Student: The target is the Tol-pal system-associated acyl-CoA thioesterase from Oceanospirillaceae.

Target sequence: MFAWQQRVYIEDTDMGGIVYYANYLKFMERARTEWLRQLGFSQQVLSEQDCLFVVQSLQLDYQRSARLDDELRITVQVQKLGRASMTIEQQVFNGEQLLCQGTVRVACIQSNGKPRSMPSDIQQALQAECSADSTSKETL

Starting minibinder: GSRSFTVSISLEFVVEMFKRAKKAKGKGPEERKEFYKEMAEYAAKHGINVEVVLVLAALLRRFLS

Structure prediction before any mutation:
Amino acid sequence: MFAWQQRVYIEDTDMGGIVYYANYLKFMERARTEWLRQLGFSQQVLSEQDCLFVVQSLQLDYQRSARLDDELRITVQVQKLGRASMTIEQQVFNGEQLLCQGTVRVACIQSNGKPRSMPSDIQQALQAECSADSTSKETL
Amino acid sequence: GSRSFTVSISLEFVVEMFKRAKKAKGKGPEERKEFYKEMAEYAAKHGINVEVVLVLAALLRRFLS
């Protein structure tokens, strides 16, 4: 299961050094970006194929706040893969402590704003990732 | 304590957000401020968490740059 690691910087916090709850969305987006990159789909590659993944829906459950200088681990696991969208489960950890978890649905959009199905090479790579993750569910 | 919420937006709303972000692309601070004001008003009108929508709008605008 993919995980992205990042530090909480001052720009991510309020005056009390606490991560504002909506900023978890930014951390989760960065993790998805790096997950796609390691699969071969950098932002440049996606742009060349006129495919942008945008958030269509989300459900978030906040357990605890992150603080300035915390080192977070953000997981990415595809729960469901469709032709034009996917549902992704993500968790944010500080060490062993779960801070936030959520389910994010992303949809594929062209640069002109029109929805589209995923290009076939992207679909195939994501399908292969889903199959590998399914066989590894016990370790999650 | 723990807080839980759900935000669902239609594909039509996503397309509208995309269109407005593209209109603001490469413009100055005033056009950027107007984009976020419009998105906040739209979110409020539809009963969607304004702060979540503003973060999503910011992420989308940056990708269109």

Tutor: Every structure and outcome here is a computational prediction, not a measurement.

Student: How does L60F in the binder change affinity for the target?

Tutor: It is predicted to lower it, so the starting design remains the parent, the best so far. Binder Leu60, in helix 3, only grazes target Leu52 and Val54. With phenylalanine, the binder cannot be placed reliably. The ring may be too bulky, but there are no contacts to confirm that.

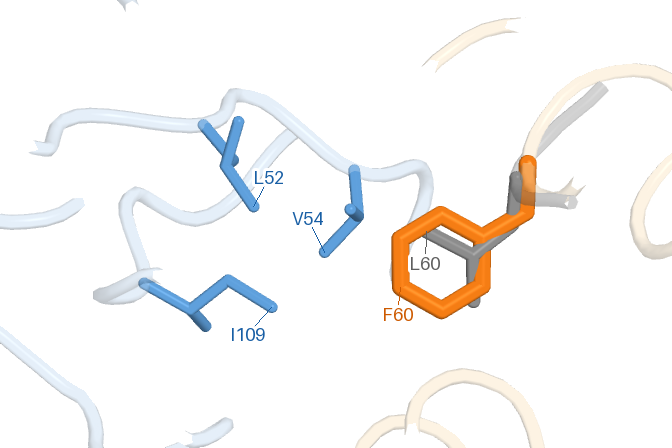
L60F near target Leu52, Val54 and Ile109, with the old side chain gray, the new one orange and target residues blue. Here and below, any dashes link polar atoms that lie close in one sampled model; the text counts only contacts that most of the models share.

Student: Is V55Y deleterious to binding?

Tutor: Yes, in the prediction. Binder Val55, also in helix 3, nestles against target Ala22, Leu25 and Lys26. Tyrosine leaves the complex uncertain, suggesting that this patch suits a compact side chain.

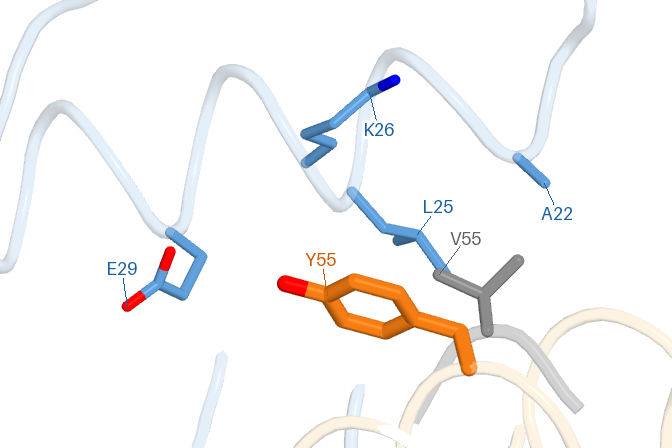
V55Y beside target Ala22, Leu25, Lys26 and Glu29.

Student: How should I9L be ranked against the parent?

Tutor: About level in predicted binding, so it is not kept. Either residue, on the binder's strand, rests against target Gln56 and shares a backbone hydrogen bond with it. Small gains and losses elsewhere apparently balance.

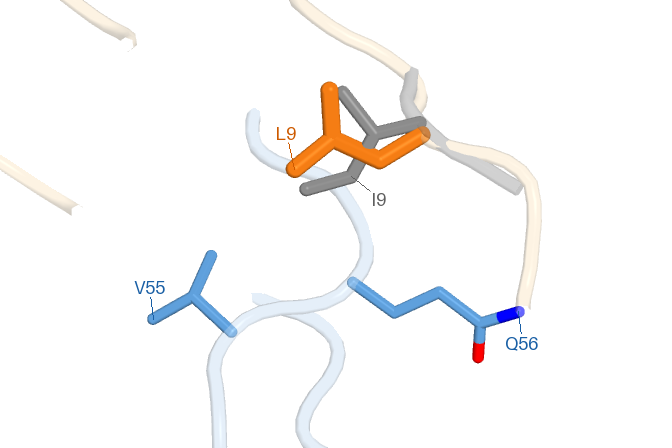
I9L beside target Val55 and Gln56.

Student: Which direction does binding move with R3H, F18L and V52A together?

Tutor: Downward, as modelled. In the parent, binder Arg3 pairs with the backbone of target Tyr62, binder Val52 touches target Leu25, and binder Phe18, in helix 1, covers target Leu52, Ile109 and Ser111 to Gly113. The variant has no dependable placement. Shrinking two hydrophobic residues may cost packing, but no single substitution can be blamed.

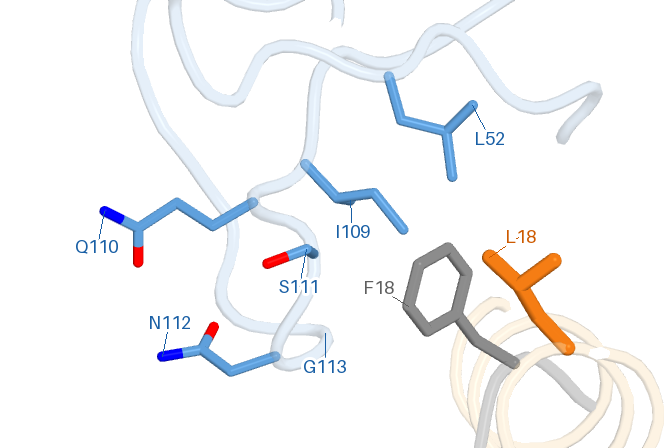
F18L among target Leu52 and Ile109 to Gly113.

Student: What does L11Q do to affinity?

Tutor: It is expected to raise it, and this variant becomes the parent. Binder Leu11, in helix 1, lies against target Pro115, whereas glutamine meets target Gln56, plausibly a better neighbour for a polar amide. The binder also shifts: its Phe5 trades backbone pairing with target Leu60 for Tyr62, and its Thr6 reaches target Gln59 and Asp61.

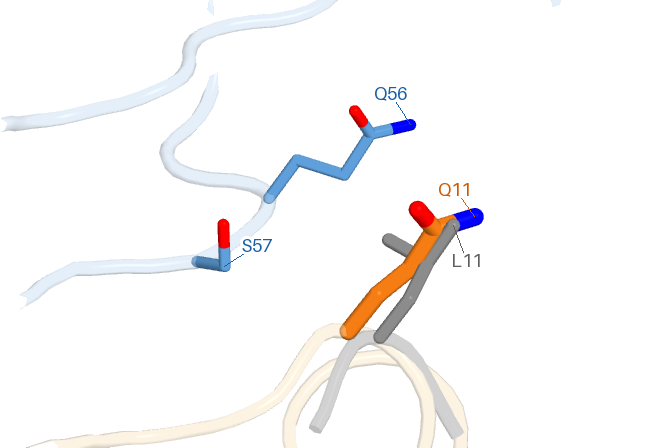
L11Q near target Gln56 and Ser57, with the old binder laid onto the new pose.

Student: Is F63K deleterious?

Tutor: No, it is predicted to be advantageous and is carried forward. Binder Phe63, in helix 3, by now only brushes target Glu29, Gln43, Leu52 and Phe53. Lysine forms a salt bridge with that glutamate and a hydrogen bond to the backbone of target Phe53. A positive charge seems to use this site better than a loosely held ring.

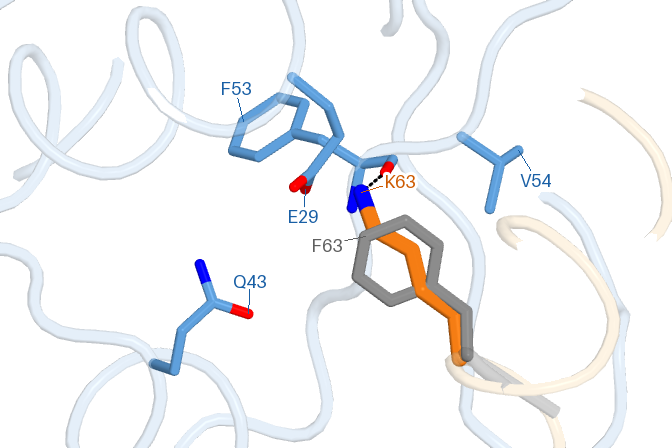
F63K with target Glu29, Gln43, Phe53 and Val54.

Student: Where does V14L rank?

Tutor: Far below the parent in computed binding. Binder Val14, in helix 1, contacts target Gln56, while leucine contacts target Val54. The binder moves, and its Thr6 loses target Gln59 and Asp61. The longer side chain may fit this parent's arrangement poorly.

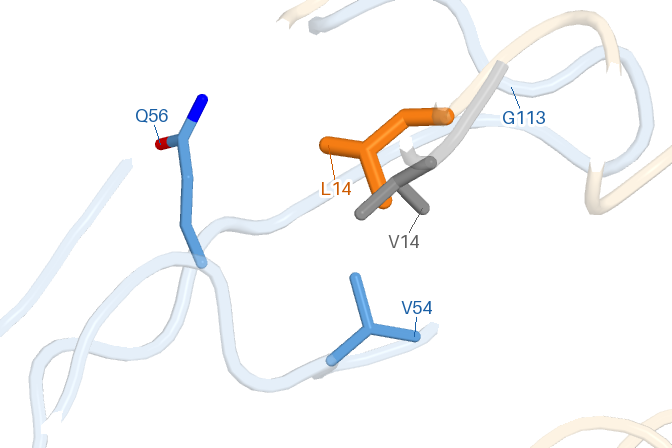
V14L near target Val54, Gln56 and Gly113, with the old binder overlaid on the new pose.

Student: Which way does binding move with V14L, V15E and E51P?

Tutor: Downward, by prediction. Binder Leu14 again meets target Val54. Binder Glu15 gains a salt bridge to target Lys114, where valine has no steady partner, and binder Pro51 touches target Tyr20. The strand's pairing shifts too, and the individual effects cannot be separated.

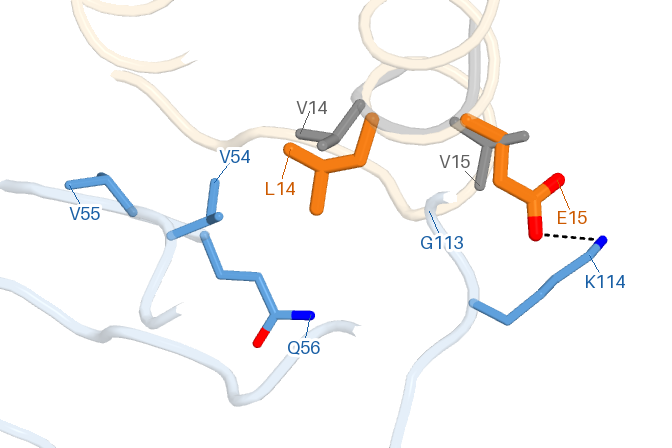
V14L and V15E near target Val54, Gln56 and Lys114, with the old binder overlaid on the new pose.

Student: How does L60D change affinity?

Tutor: Predicted affinity falls sharply. Both residues at binder position 60 lie against target Val54, but aspartate puts a charge beside that nonpolar side chain, probably at a cost in shedding water. The binder's strand also loses hydrogen bonds to target Leu60, Asp61 and Tyr62.

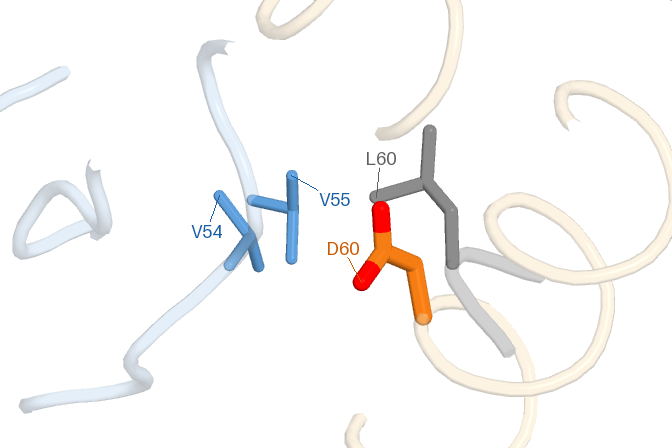
L60D beside target Val54 and Val55.

Student: Is T6Y deleterious?

Tutor: Yes, strongly so in the model. Binder Thr6 touches target Gln59 and hydrogen-bonds to target Asp61. Tyrosine keeps only the first contact, and the strand slides. Its hydroxyl probably sits too far out to replace threonine's.

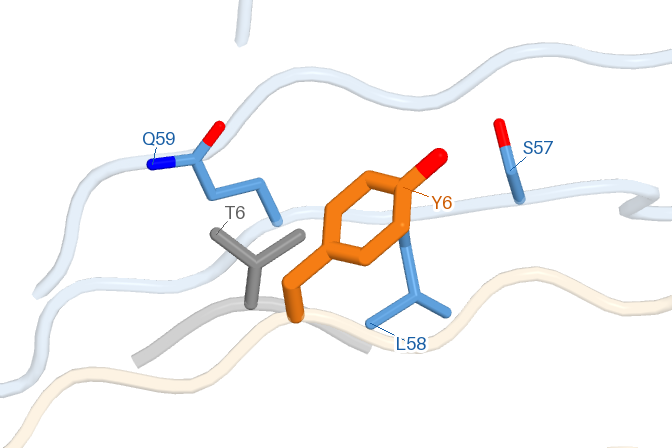
T6Y near target Ser57, Leu58 and Gln59, with the old binder overlaid on the new pose.

Student: How should R3M be ranked?

Tutor: Level with the parent in predicted binding, and it is not adopted. Binder Arg3, in the loop before the strand, only skims target Tyr62. Methionine skims target Tyr62 and Gln63, so little seems at stake.

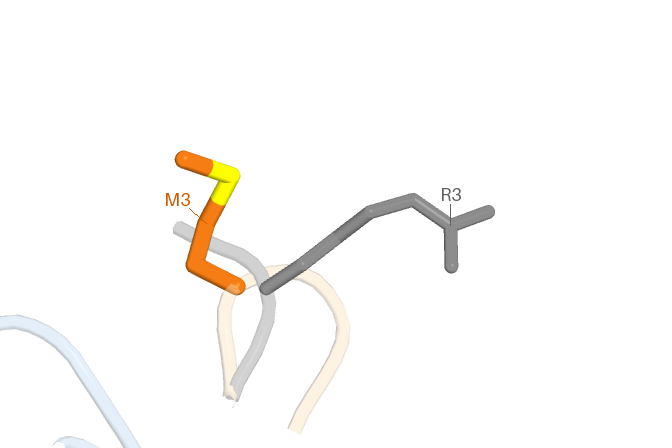
R3M, with no target residue close enough to be drawn.

Student: Which direction does binding take with F5H, V7E and L56I?

Tutor: Steeply downward, as computed. Binder His5 keeps phenylalanine's contacts with target Tyr21 and Tyr62. Binder Ile56 keeps target Leu58 but exchanges target Val55 for Leu25. Binder Glu7 retains the backbone pairing and adds a hydrogen bond to target Tyr21. The contacts alone don't explain the drop, though burying polar groups among aromatic rings could be costly.

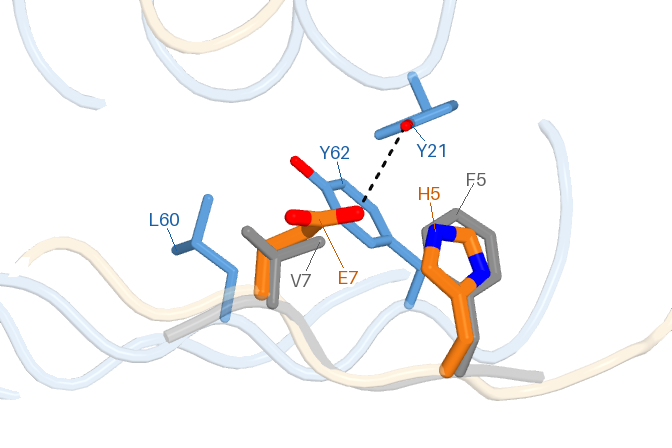
V7E and F5H with target Tyr21, Leu60 and Tyr62.

Student: What happens to affinity with I9Y?

Tutor: It is predicted to drop greatly. In this parent, binder Ile9 meets target Leu58 through both packing and backbone pairing. Tyrosine sits against target Val55 and Gln56 instead, and binder Thr6 loses its partners. The ring may not fit where isoleucine does.

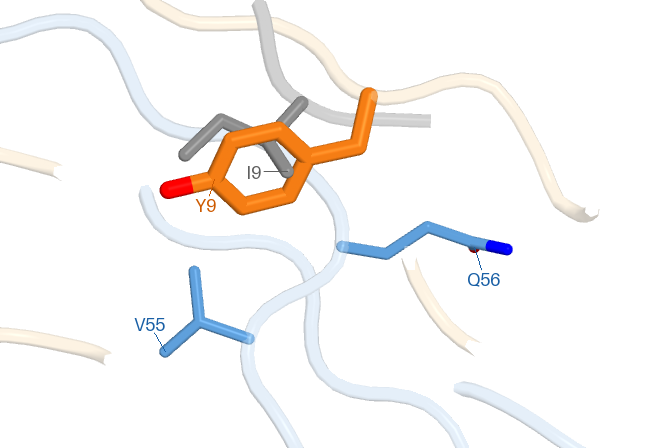
I9Y beside target Val55 and Gln56, with the old binder overlaid on the new pose.

Student: Is I9W deleterious?

Tutor: Yes, the predicted loss is large. Binder Trp9 likewise leaves target Leu58, and its hydrogen bonds to the backbone of target Val55 and Gln56 do not compensate. Since leucine is tolerated in the starting design, this position appears to prefer a medium aliphatic residue.

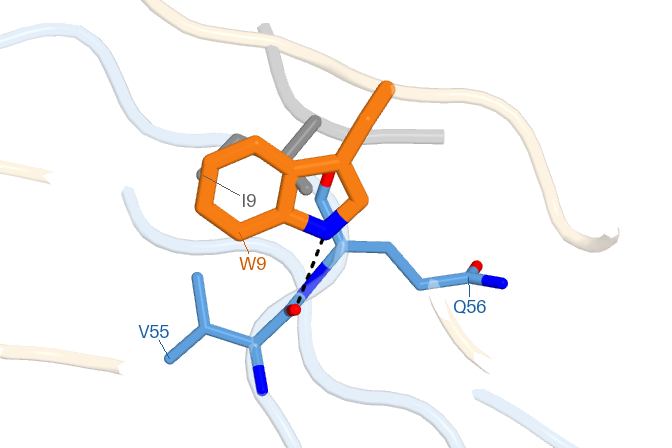
I9W beside target Val55 and Gln56, with the old binder overlaid on the new pose.

Student: Where does E51F rank?

Tutor: Below the parent in modelled binding. Either residue at binder position 51, early in helix 3, makes only glancing contact with target Tyr21 and Ala22. Binder Lys22 even gains a hydrogen bond to the backbone of target Asn112, so the contacts leave this loss unexplained.

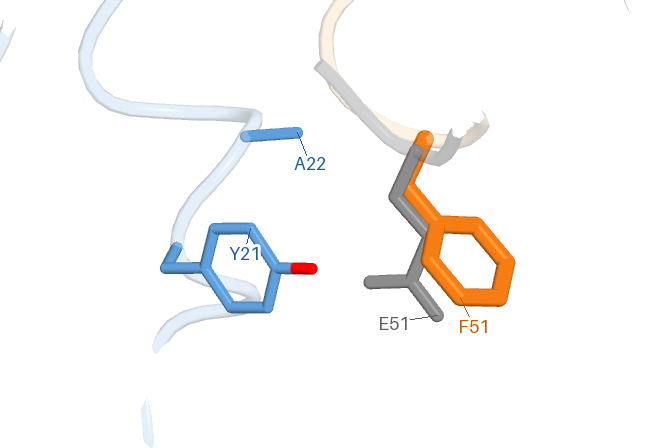
E51F near target Tyr21 and Ala22.

Student: Which way does binding go with T6H, I9L and L59Y?

Tutor: Far downward, in the prediction. Binder His6 lacks threonine's hydrogen bond to target Asp61, and binder Leu9 pairs with target Gln56 instead of Leu58. Binder Tyr59 keeps leucine's contact with target Glu29 and adds target Lys26. The lost bond echoes T6Y, but this round isolates no cause.

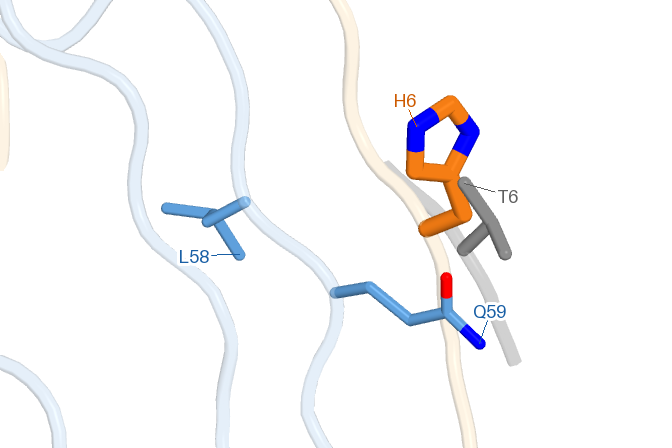
T6H near target Leu58 and Gln59, with the old binder overlaid on the new pose.

Student: How do S2P, F5V and V15E change affinity?

Tutor: They are predicted to raise it, and all three enter the parent. Binder positions 2 and 15 gain steady partners: Pro2 rests on target Tyr21, and Glu15 forms a salt bridge with target Lys114. Binder Val5 still touches target Tyr21 and Tyr62 but pairs with target Leu60, as the strand returns to its starting alignment. That alignment also appears in several losing variants, so it cannot alone decide the outcome. Added packing and charge pairing plausibly help, but the credit belongs to the set.

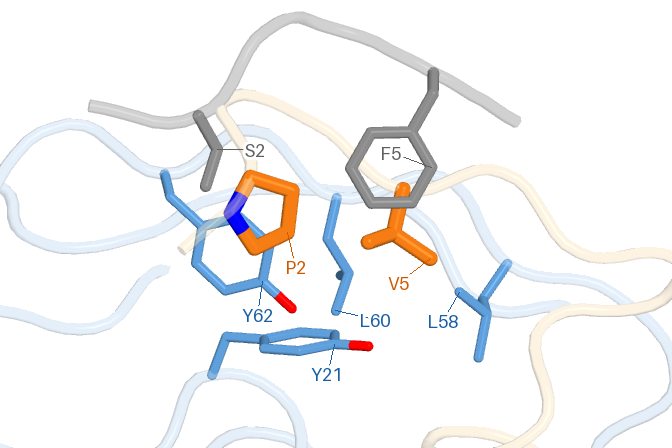
F5V and S2P near target Tyr21, Leu58, Leu60 and Tyr62, with the old binder overlaid on the new pose.

Student: Is the combination of V14L, E31A and S65Q deleterious?

Tutor: No, it is computed to be neutral, and the parent stays. Binder Leu14 keeps valine's contact with target Ile109 and adds target Val54, while binder positions 31 and 65 have no lasting target contact before or after. The earlier cost of V14L thus seems to depend on the surrounding sequence or pose.

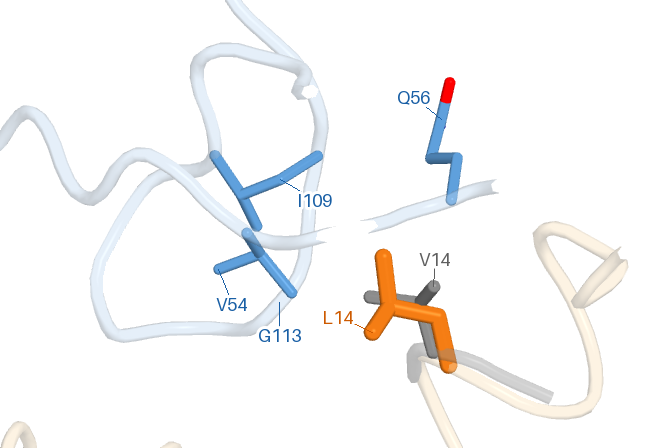
V14L among target Val54, Gln56, Ile109 and Gly113.

Student: How should F18A be ranked?

Tutor: About level in predicted binding, so phenylalanine stays. Binder Phe18 spans target Leu52, Val54, Ile109, Ser111 and Gly113, whereas alanine hardly reaches the target's loop. New packing may compensate: binder Glu15, Lys63 and Leu64 meet target Gly113, Leu52 and Ser111, respectively.

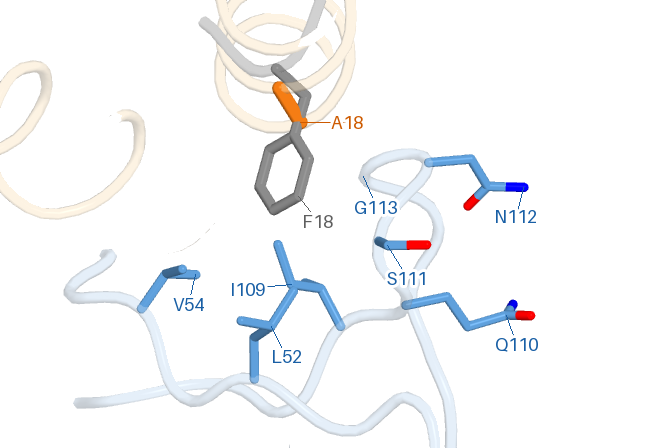
F18A among target Leu52, Val54 and Ile109 to Gly113.

Student: Which design is best overall?

Tutor: The one carrying S2P, F5V, L11Q, V15E and F63K. It is predicted to bind far better than the start, with a confidently modelled interface.

Final sequence: GPRSVTVSISQEFVEEMFKRAKKAKGKGPEERKEFYKEMAEYAAKHGINVEVVLVLAALLRRKLS

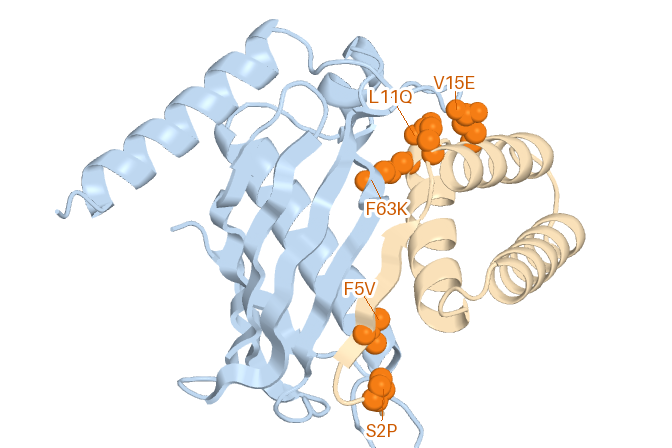
The final complex, with the target pale blue, the binder pale orange and side chains that differ from the start as orange spheres.

Student: What does this target want from a binder?

Tutor: The predictions favor an extended segment whose residues 3, 5, 7 and 9 pair with the backbone of target Tyr62, Leu60, Leu58 and Gln56. Modest side chains suit it, as in binder Val5, Thr6, Val7 and Ile9.

On helix 3, they favor a compact binder Val55 against target Ala22, Leu25 and Lys26, leucine at binder position 60, and binder Lys63 opposite target Glu29. Binder Glu51, which ends up hydrogen-bonded to target Tyr20, is worth keeping. On helix 1, they favor polar Gln11 by target Gln56 and, in company with binder Pro2 and Val5, Glu15 by target Lys114. Binder Phe18 looks replaceable despite its broad contact.

They disfavor aromatic replacements at binder positions 6, 9, 51, 55 and 60, and a negative charge against target Val54. Enlarging binder Val14 is neutral at best.